# Nanobody substitutions against a response regulator

The target was a response regulator from Pseudomonadota.

Target sequence: MPDLLRGRTVLVVEDEYYLADDLRRGLEAAGAVVLGPAASLADGLRLIGDGRSPDLAVLDVNLRDVTVYELAEALMARGIPFVFATGYDAARIPERFEAVPKLLKPFEMGALTAALEALAARG

Starting nanobody (VHH), numbered sequentially along the chain: QLQLVESGGGLVQAGGSMRLSCAASGFSEDDWVGWHRQAPGKQRELVAKILLDLADADDSVKGRFTISRDNTKNTVYLQMNSLKVEDTAVYYCAALPLSNGMFTLYWGQGTQVTVSS

The two are predicted to dock like this:
């Protein structure tokens, strides 16, 4: 199989340090370049500012006391594929994101890389 | 219903060959499928994966292990050649259905492969 993630830039937005570090290491082991991890919505928005365009993204739905939906809308507007990482409350994700893949926490790194590979193969 | 059933494991001598099968009931031919293994005292590791017609094997088994899919039987195979004692493990099939919006990795129960010297 071609390394579908090799050389691809993946934005990671996750406010929990150990999970963010696990995501970064797992994606780098798959050959991706990690943008971030960003621990907040504001930092995530800053990282994609002014024409910076990751190939893919992983977005934790809940970032302390805000949701990630403003960033998700920005990625959709730019045509950048992404997955949500979400807890038990996946059913409360707005209908406008219905087509966005959702990984229910806790998930194995293999599930994340498979989901991102599937998005990359369809792009 | 979504179900993965592995078969084909058993005892084989070093240098031998074996083919594992994963019957992937309820999954589509477009779904991601991976073969994993877990040796005693070790973490489970991915050894080969297939997505659509794109197949790959981990560097540690590349050239010896080949994953393939039979779309007519909804079955994924792992062909293992030139087996070594260190290939001894329980082998698991895992699949990620891509069509339902909630990406959950499904696992089979595993099949034991034992390579004797």
């Amino acid at each position: 199989m071609p390394d579908l993630l090799r050389g691809r830039t993946v934005l990671v937005v996750e406010d929990e340090y150990y999970l963010a570090d696990d995501l970064r290491r797992g994606l780098e082991a798959a050959g991706a370049v990690v943008l971030g991890p960003a621990a907040s919505l504001a930092d995530g928005l800053r990282l994609i500012g002014d024409g910076r365009s990751p190939d893919l993204a992983v977005l934790d739905v809940n970032l302390r006391d805000v949701t990630v939906y403003e960033l998700a809308e920005a990625l959709m507007a730019r045509g950048i594929p992404f997955v949500f990482a979400t807890g038990y409350d996946a059913a409360r994700i707005p209908e406008r994101f219905e087509a966005v893949p959702k990984l229910l926490k806790p998930f194995e790194m293999g599930a994340l890389t498979a989901a991102l590979e599937a998005l990359a193969a369809r792009g | 219903q979504l179900q993965l059933v592995e078969s084909g494991g058993g005892l084989v001598q070093a240098g031998g060959s074996m083919r594992l099968s994963c019957a992937a009931s309820g999954f589509s031919e477009d779904d991601w499928v991976g073969w994993h293994r877990q040796a005693p005292g070790k973490q489970r590791e991915l050894v080969a994966k297939i997505l659509l017609d794109l197949a790959d094997a981990d560097d540690s088994v590349k050239g010896r292990f080949t994953i393939s899919r039979d779309n007519t039987k909804n079955t994924v195979y792992l062909q293992m050649n030139s087996l070594k004692v260190e290939d001894t493990a329980v082998y698991y099939c895992a699949a990620l259905p891509l069509s339902n919006g909630m990406f959950t990795l499904y696992w089979g129960q595993g099949t034991q492969v034992t390579v004797s010297s």

All structures and binding outcomes here were predicted, with no experimental measurements behind them.

## 1. F103D

With F103D, predicted binding weakened relative to the starting design, which remained the reference. In the binder's CDR3, F103 had rested against target P101, L103 and A115, with a backbone hydrogen bond to target K102. The variant could not be placed reliably, but a charged aspartate probably suited this nonpolar patch poorly.

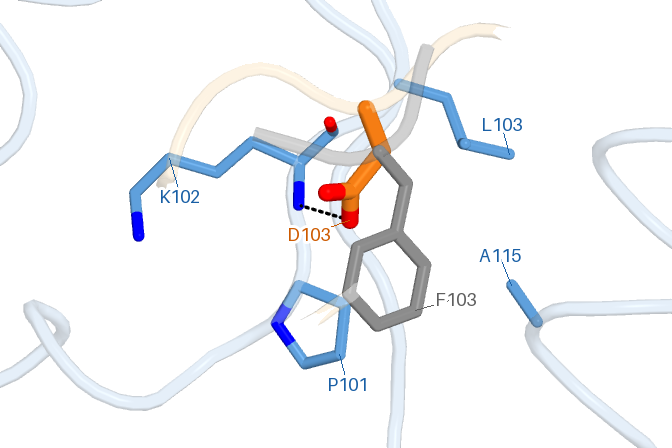
F103D, with the old side chain in gray, the new one in orange, and target P101, K102, L103 and A115 in blue. Only one of the repeated predictions is pictured each time, with dashes for its possible hydrogen bonds; the text follows the consensus of the predictions, so the two can differ.

## 2. L105Y

For binding to the target, L105Y was predicted to be detrimental. The CDR3 leucine had touched A111 on a target helix. No dependable pose emerged for the tyrosine variant, so crowding by the larger ring was only a possible explanation.

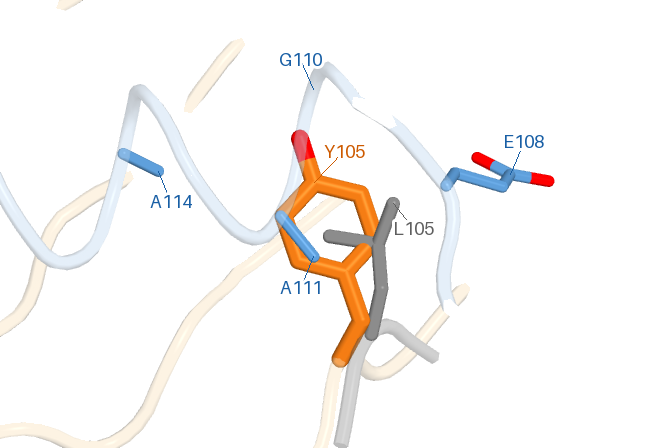
L105Y beside target E108, G110, A111 and A114.

## 3. M102I

Introduced into the binder, M102I improved the predicted affinity, and this design became the reference. The CDR3 methionine had contacted target A90, K102 and L104, whereas isoleucine kept only K102 and L104, both on a strand. The contacts alone did not explain the gain. A less flexible residue that favors an extended backbone may have sat better alongside that strand.

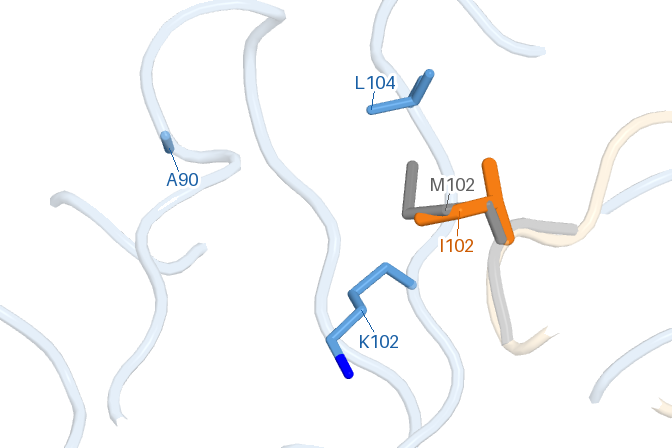
M102I with target A90, K102 and L104.

## 4. P97T

Carrying P97T, the binder formed a modelled interaction far stronger than that of the reference, and the substitution was carried forward with M102I. Neither residue at this CDR3 position made lasting contact with the target. Nearby, binder L96 gained target A111, binder F103 took over target A118 from binder L98, and binder I102 lost target K102. Removing proline's backbone constraint may have let the loop settle more favorably.

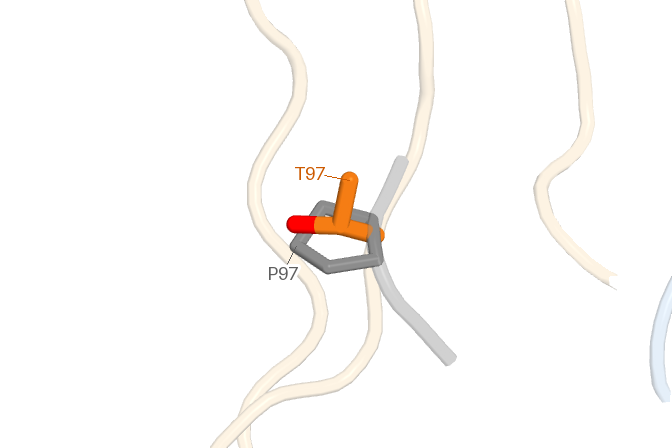
P97T, with no target residue near enough to be drawn.

## 5. L51K

Predicted binding after L51K was far worse than that of the reference. In CDR2, L51 had covered A118 and A121 on the target helix. The variant gave no trustworthy pose, but placing a charge against these small nonpolar side chains was plausibly costly.

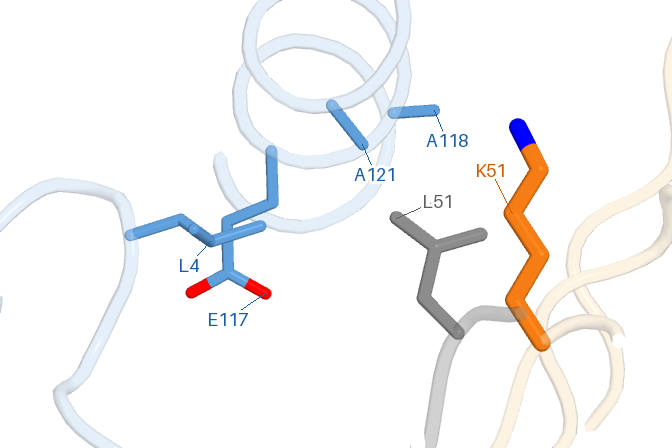
L51K near target L4, E117, A118 and A121.

## 6. G101D

As a variant of the reference, G101D was predicted to be about as effective a binder, and it was not retained. Aspartate preserved this CDR3 position's backbone hydrogen bond to target K102 and added contact with target A99, while binder K49 reached target M1. These additions brought no evident benefit.

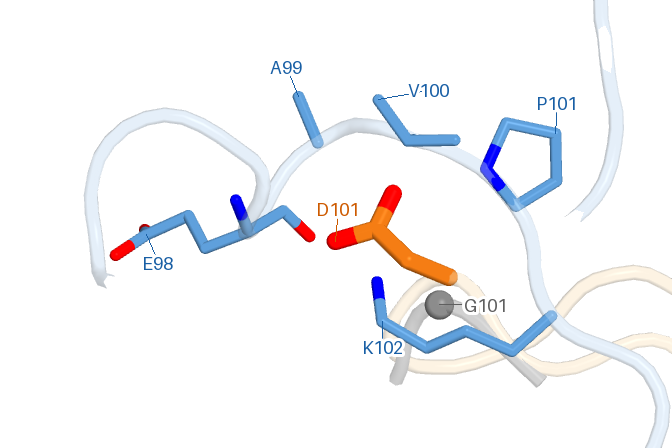
G101D alongside target residues E98 through K102.

## 7. F103Y

With F103Y, computed binding held roughly steady, and the reference kept phenylalanine. Tyrosine maintained the packing against target P101, L103 and A115 and the backbone bond to target K102. It lost target A118, while binder L54 gained target M1. The shared aromatic ring probably preserved most of the fit.

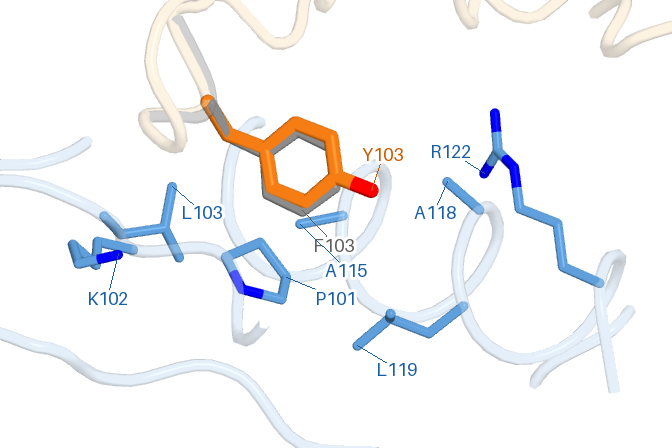
F103Y among target P101, K102, L103, A115, A118, L119 and R122.

## 8. A55L

For predicted binding, A55L was essentially neutral, and it was not kept. Neither alanine nor leucine at this CDR2 position engaged the target consistently, so the added bulk apparently had little to act on. Binder L51 picked up a contact with target E117.

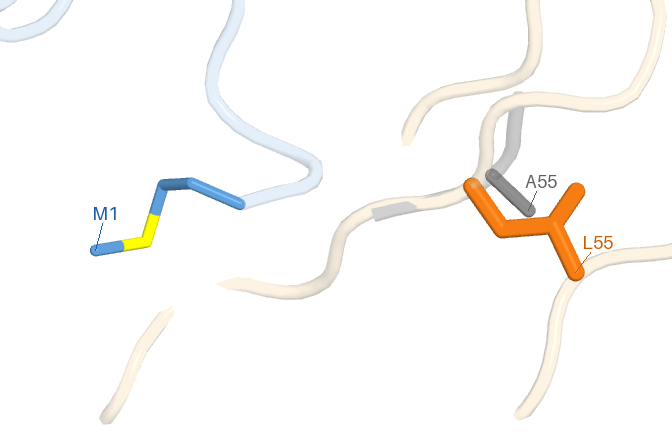
A55L with target M1.

## 9. F103Q

Introducing F103Q severely compromised the predicted affinity. Glutamine kept target P101 and the backbone bond to target K102, but lost the ring's contacts with target L103, A115 and A118. Packing also disappeared between binder K49 and target E117, and between binder L51 and target A121. A flexible polar side chain seemed unable to bridge the target's strand and helix as the ring had.

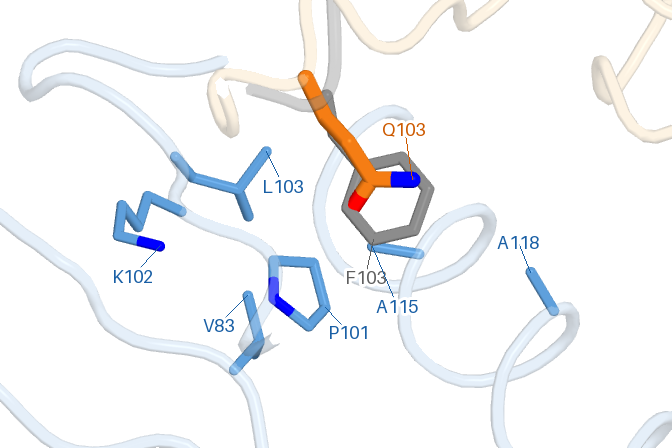
F103Q among target V83, P101, K102, L103, A115 and A118.

## 10. W32F

Carrying W32F, the binder made a weaker predicted interaction than the reference did. The CDR1 tryptophan had lain against target A114 and hydrogen-bonded to target E117. Phenylalanine touched both but lacked the indole NH needed for that bond, a likely cause of the decline. Binder W107 also lost its packing against target E108.

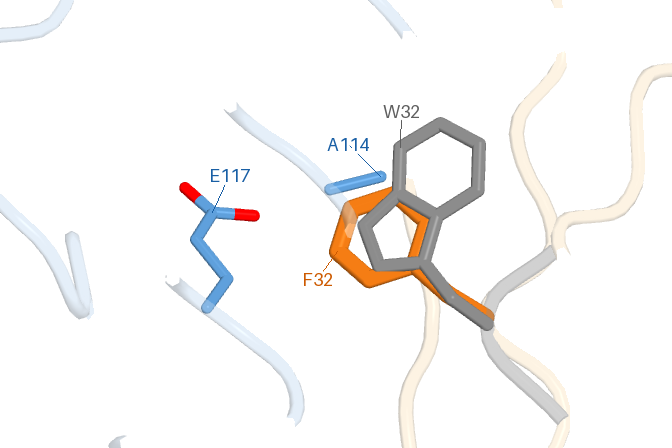
W32F beside target A114 and E117.

## 11. L96M

After L96M, modelled binding was worse than that of the reference. The CDR3 leucine had spanned target A111, A114 and A115, and methionine let go of A115. Binder L51 and F103 lost target A118 and L103, respectively, and binder W107 lost its hydrogen bond to target E108. Leucine's branched shape may have seated the binder better on this alanine-rich helix.

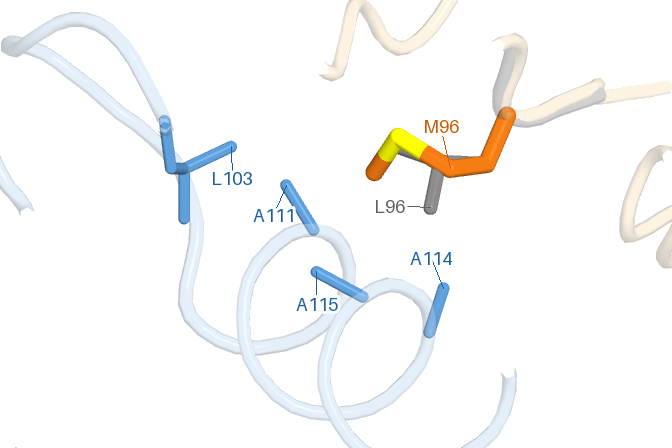
L96M with target L103, A111, A114 and A115.

## 12. A55M

The A55M variant was predicted to bind about as effectively as the reference, which stayed unchanged. Like alanine and leucine before it, methionine found no persistent target contact, suggesting that this side chain contributed little to the interface.

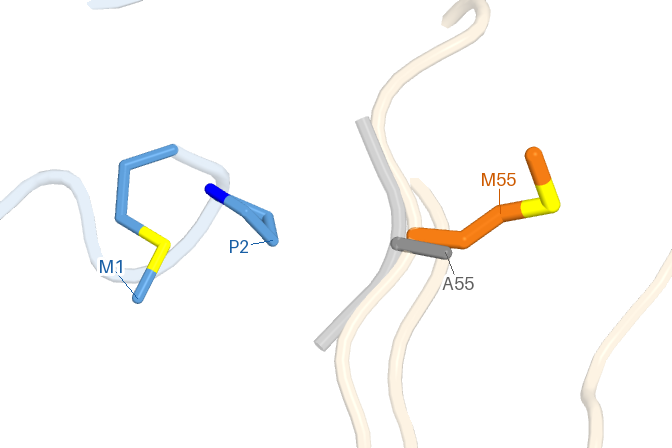
A55M near target M1 and P2.

## 13. F103I

With F103I, predicted binding weakened sharply. Isoleucine retained target P101, L103 and A115 and the backbone bond, but lost target A118. Both it and binder I102 gained packing against target K102. Tyrosine had also lost A118 without penalty, so the contacts did not readily explain the drop. The site appeared to need a broad, flat ring, since hydrophobicity alone fell short.

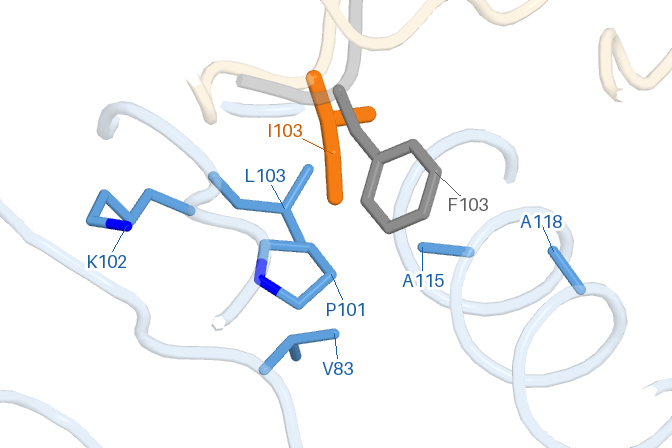
F103I among target V83, P101, K102, L103, A115 and A118.

## 14. I102Y

For binding to the target, I102Y was computed to be about neutral, and isoleucine stayed in the reference. Tyrosine kept the contact with target L104 and added target K102. Both side chains suit extended backbones and offer nonpolar surface, which may have made them interchangeable here.

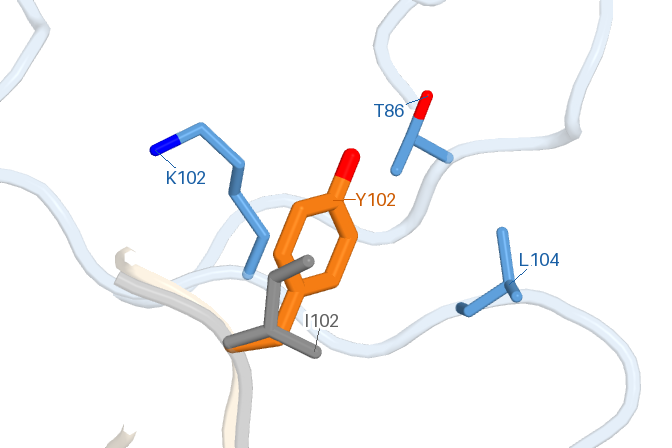
I102Y beside target T86, K102 and L104.

## 15. I102P

Introduced into the binder, I102P gave a greatly reduced predicted affinity. Proline still touched target L104 and added target A90, but the backbone hydrogen bond between binder G101 and target K102 disappeared. Binder K49 and L96 lost packing against target E117 and A111, respectively, while binder L98 and F103 gained it against target A118 and K102. Proline's constrained backbone probably disrupted the pairing with the target strand.

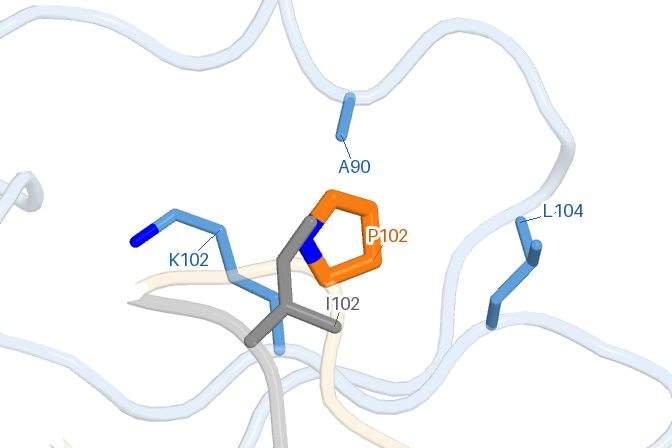
I102P with target A90, K102 and L104.

## 16. G101Q

Expected binding after G101Q was on par with that of the reference, and glycine was kept. As with aspartate, the backbone bond to target K102 survived, the new side chain touched target A99, and binder K49 reached target M1. This position seemed to contribute mainly through its backbone.

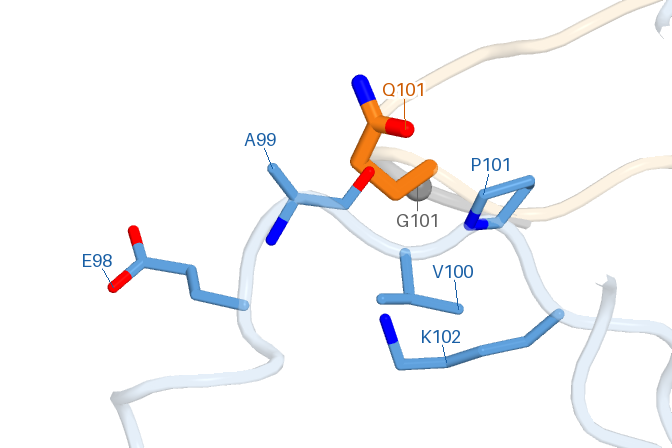
G101Q alongside target residues E98 through K102.

## Final design

The best design combined M102I and P97T. It had a confidently modelled interface and was predicted to bind far better than the starting nanobody.

Final sequence: QLQLVESGGGLVQAGGSMRLSCAASGFSEDDWVGWHRQAPGKQRELVAKILLDLADADDSVKGRFTISRDNTKNTVYLQMNSLKVEDTAVYYCAALTLSNGIFTLYWGQGTQVTVSS

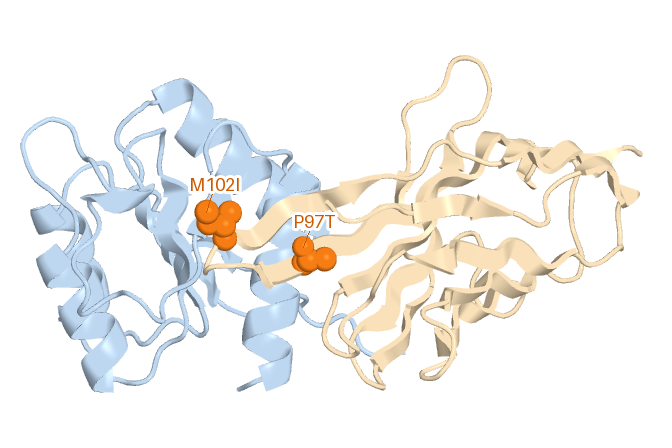
The final complex, with the target in pale blue, the binder in pale orange, and the side chains from P97T and M102I as orange spheres.

## What the target wanted from a binder

The predictions favored a CDR3 that paired with the target strand, through backbone bonds from binder positions 101 and 103 to target K102, while covering the alanine-rich helix. Binder position 103 needed an aromatic ring, either phenylalanine or tyrosine. Position 102 did best with isoleucine or tyrosine, and threonine in place of proline at 97 gave the largest gain, apparently indirectly.

Along the target helix, the models preferred the binder's leucines at 51, 96 and 105 to the replacements tried, and tryptophan at 32 with its hydrogen bond to target E117. The final model also held salt bridges from binder D30 and K49 to target R122 and E117, respectively, and a hydrogen bond from binder W107 to target E108, though these binder positions were never varied.

Binder positions 55 and 101 tolerated substitution without predicted benefit. The predictions argued against nonaromatic residues at 103, proline at 102 and lysine at 51, and also disfavored phenylalanine at 32, methionine at 96 and tyrosine at 105.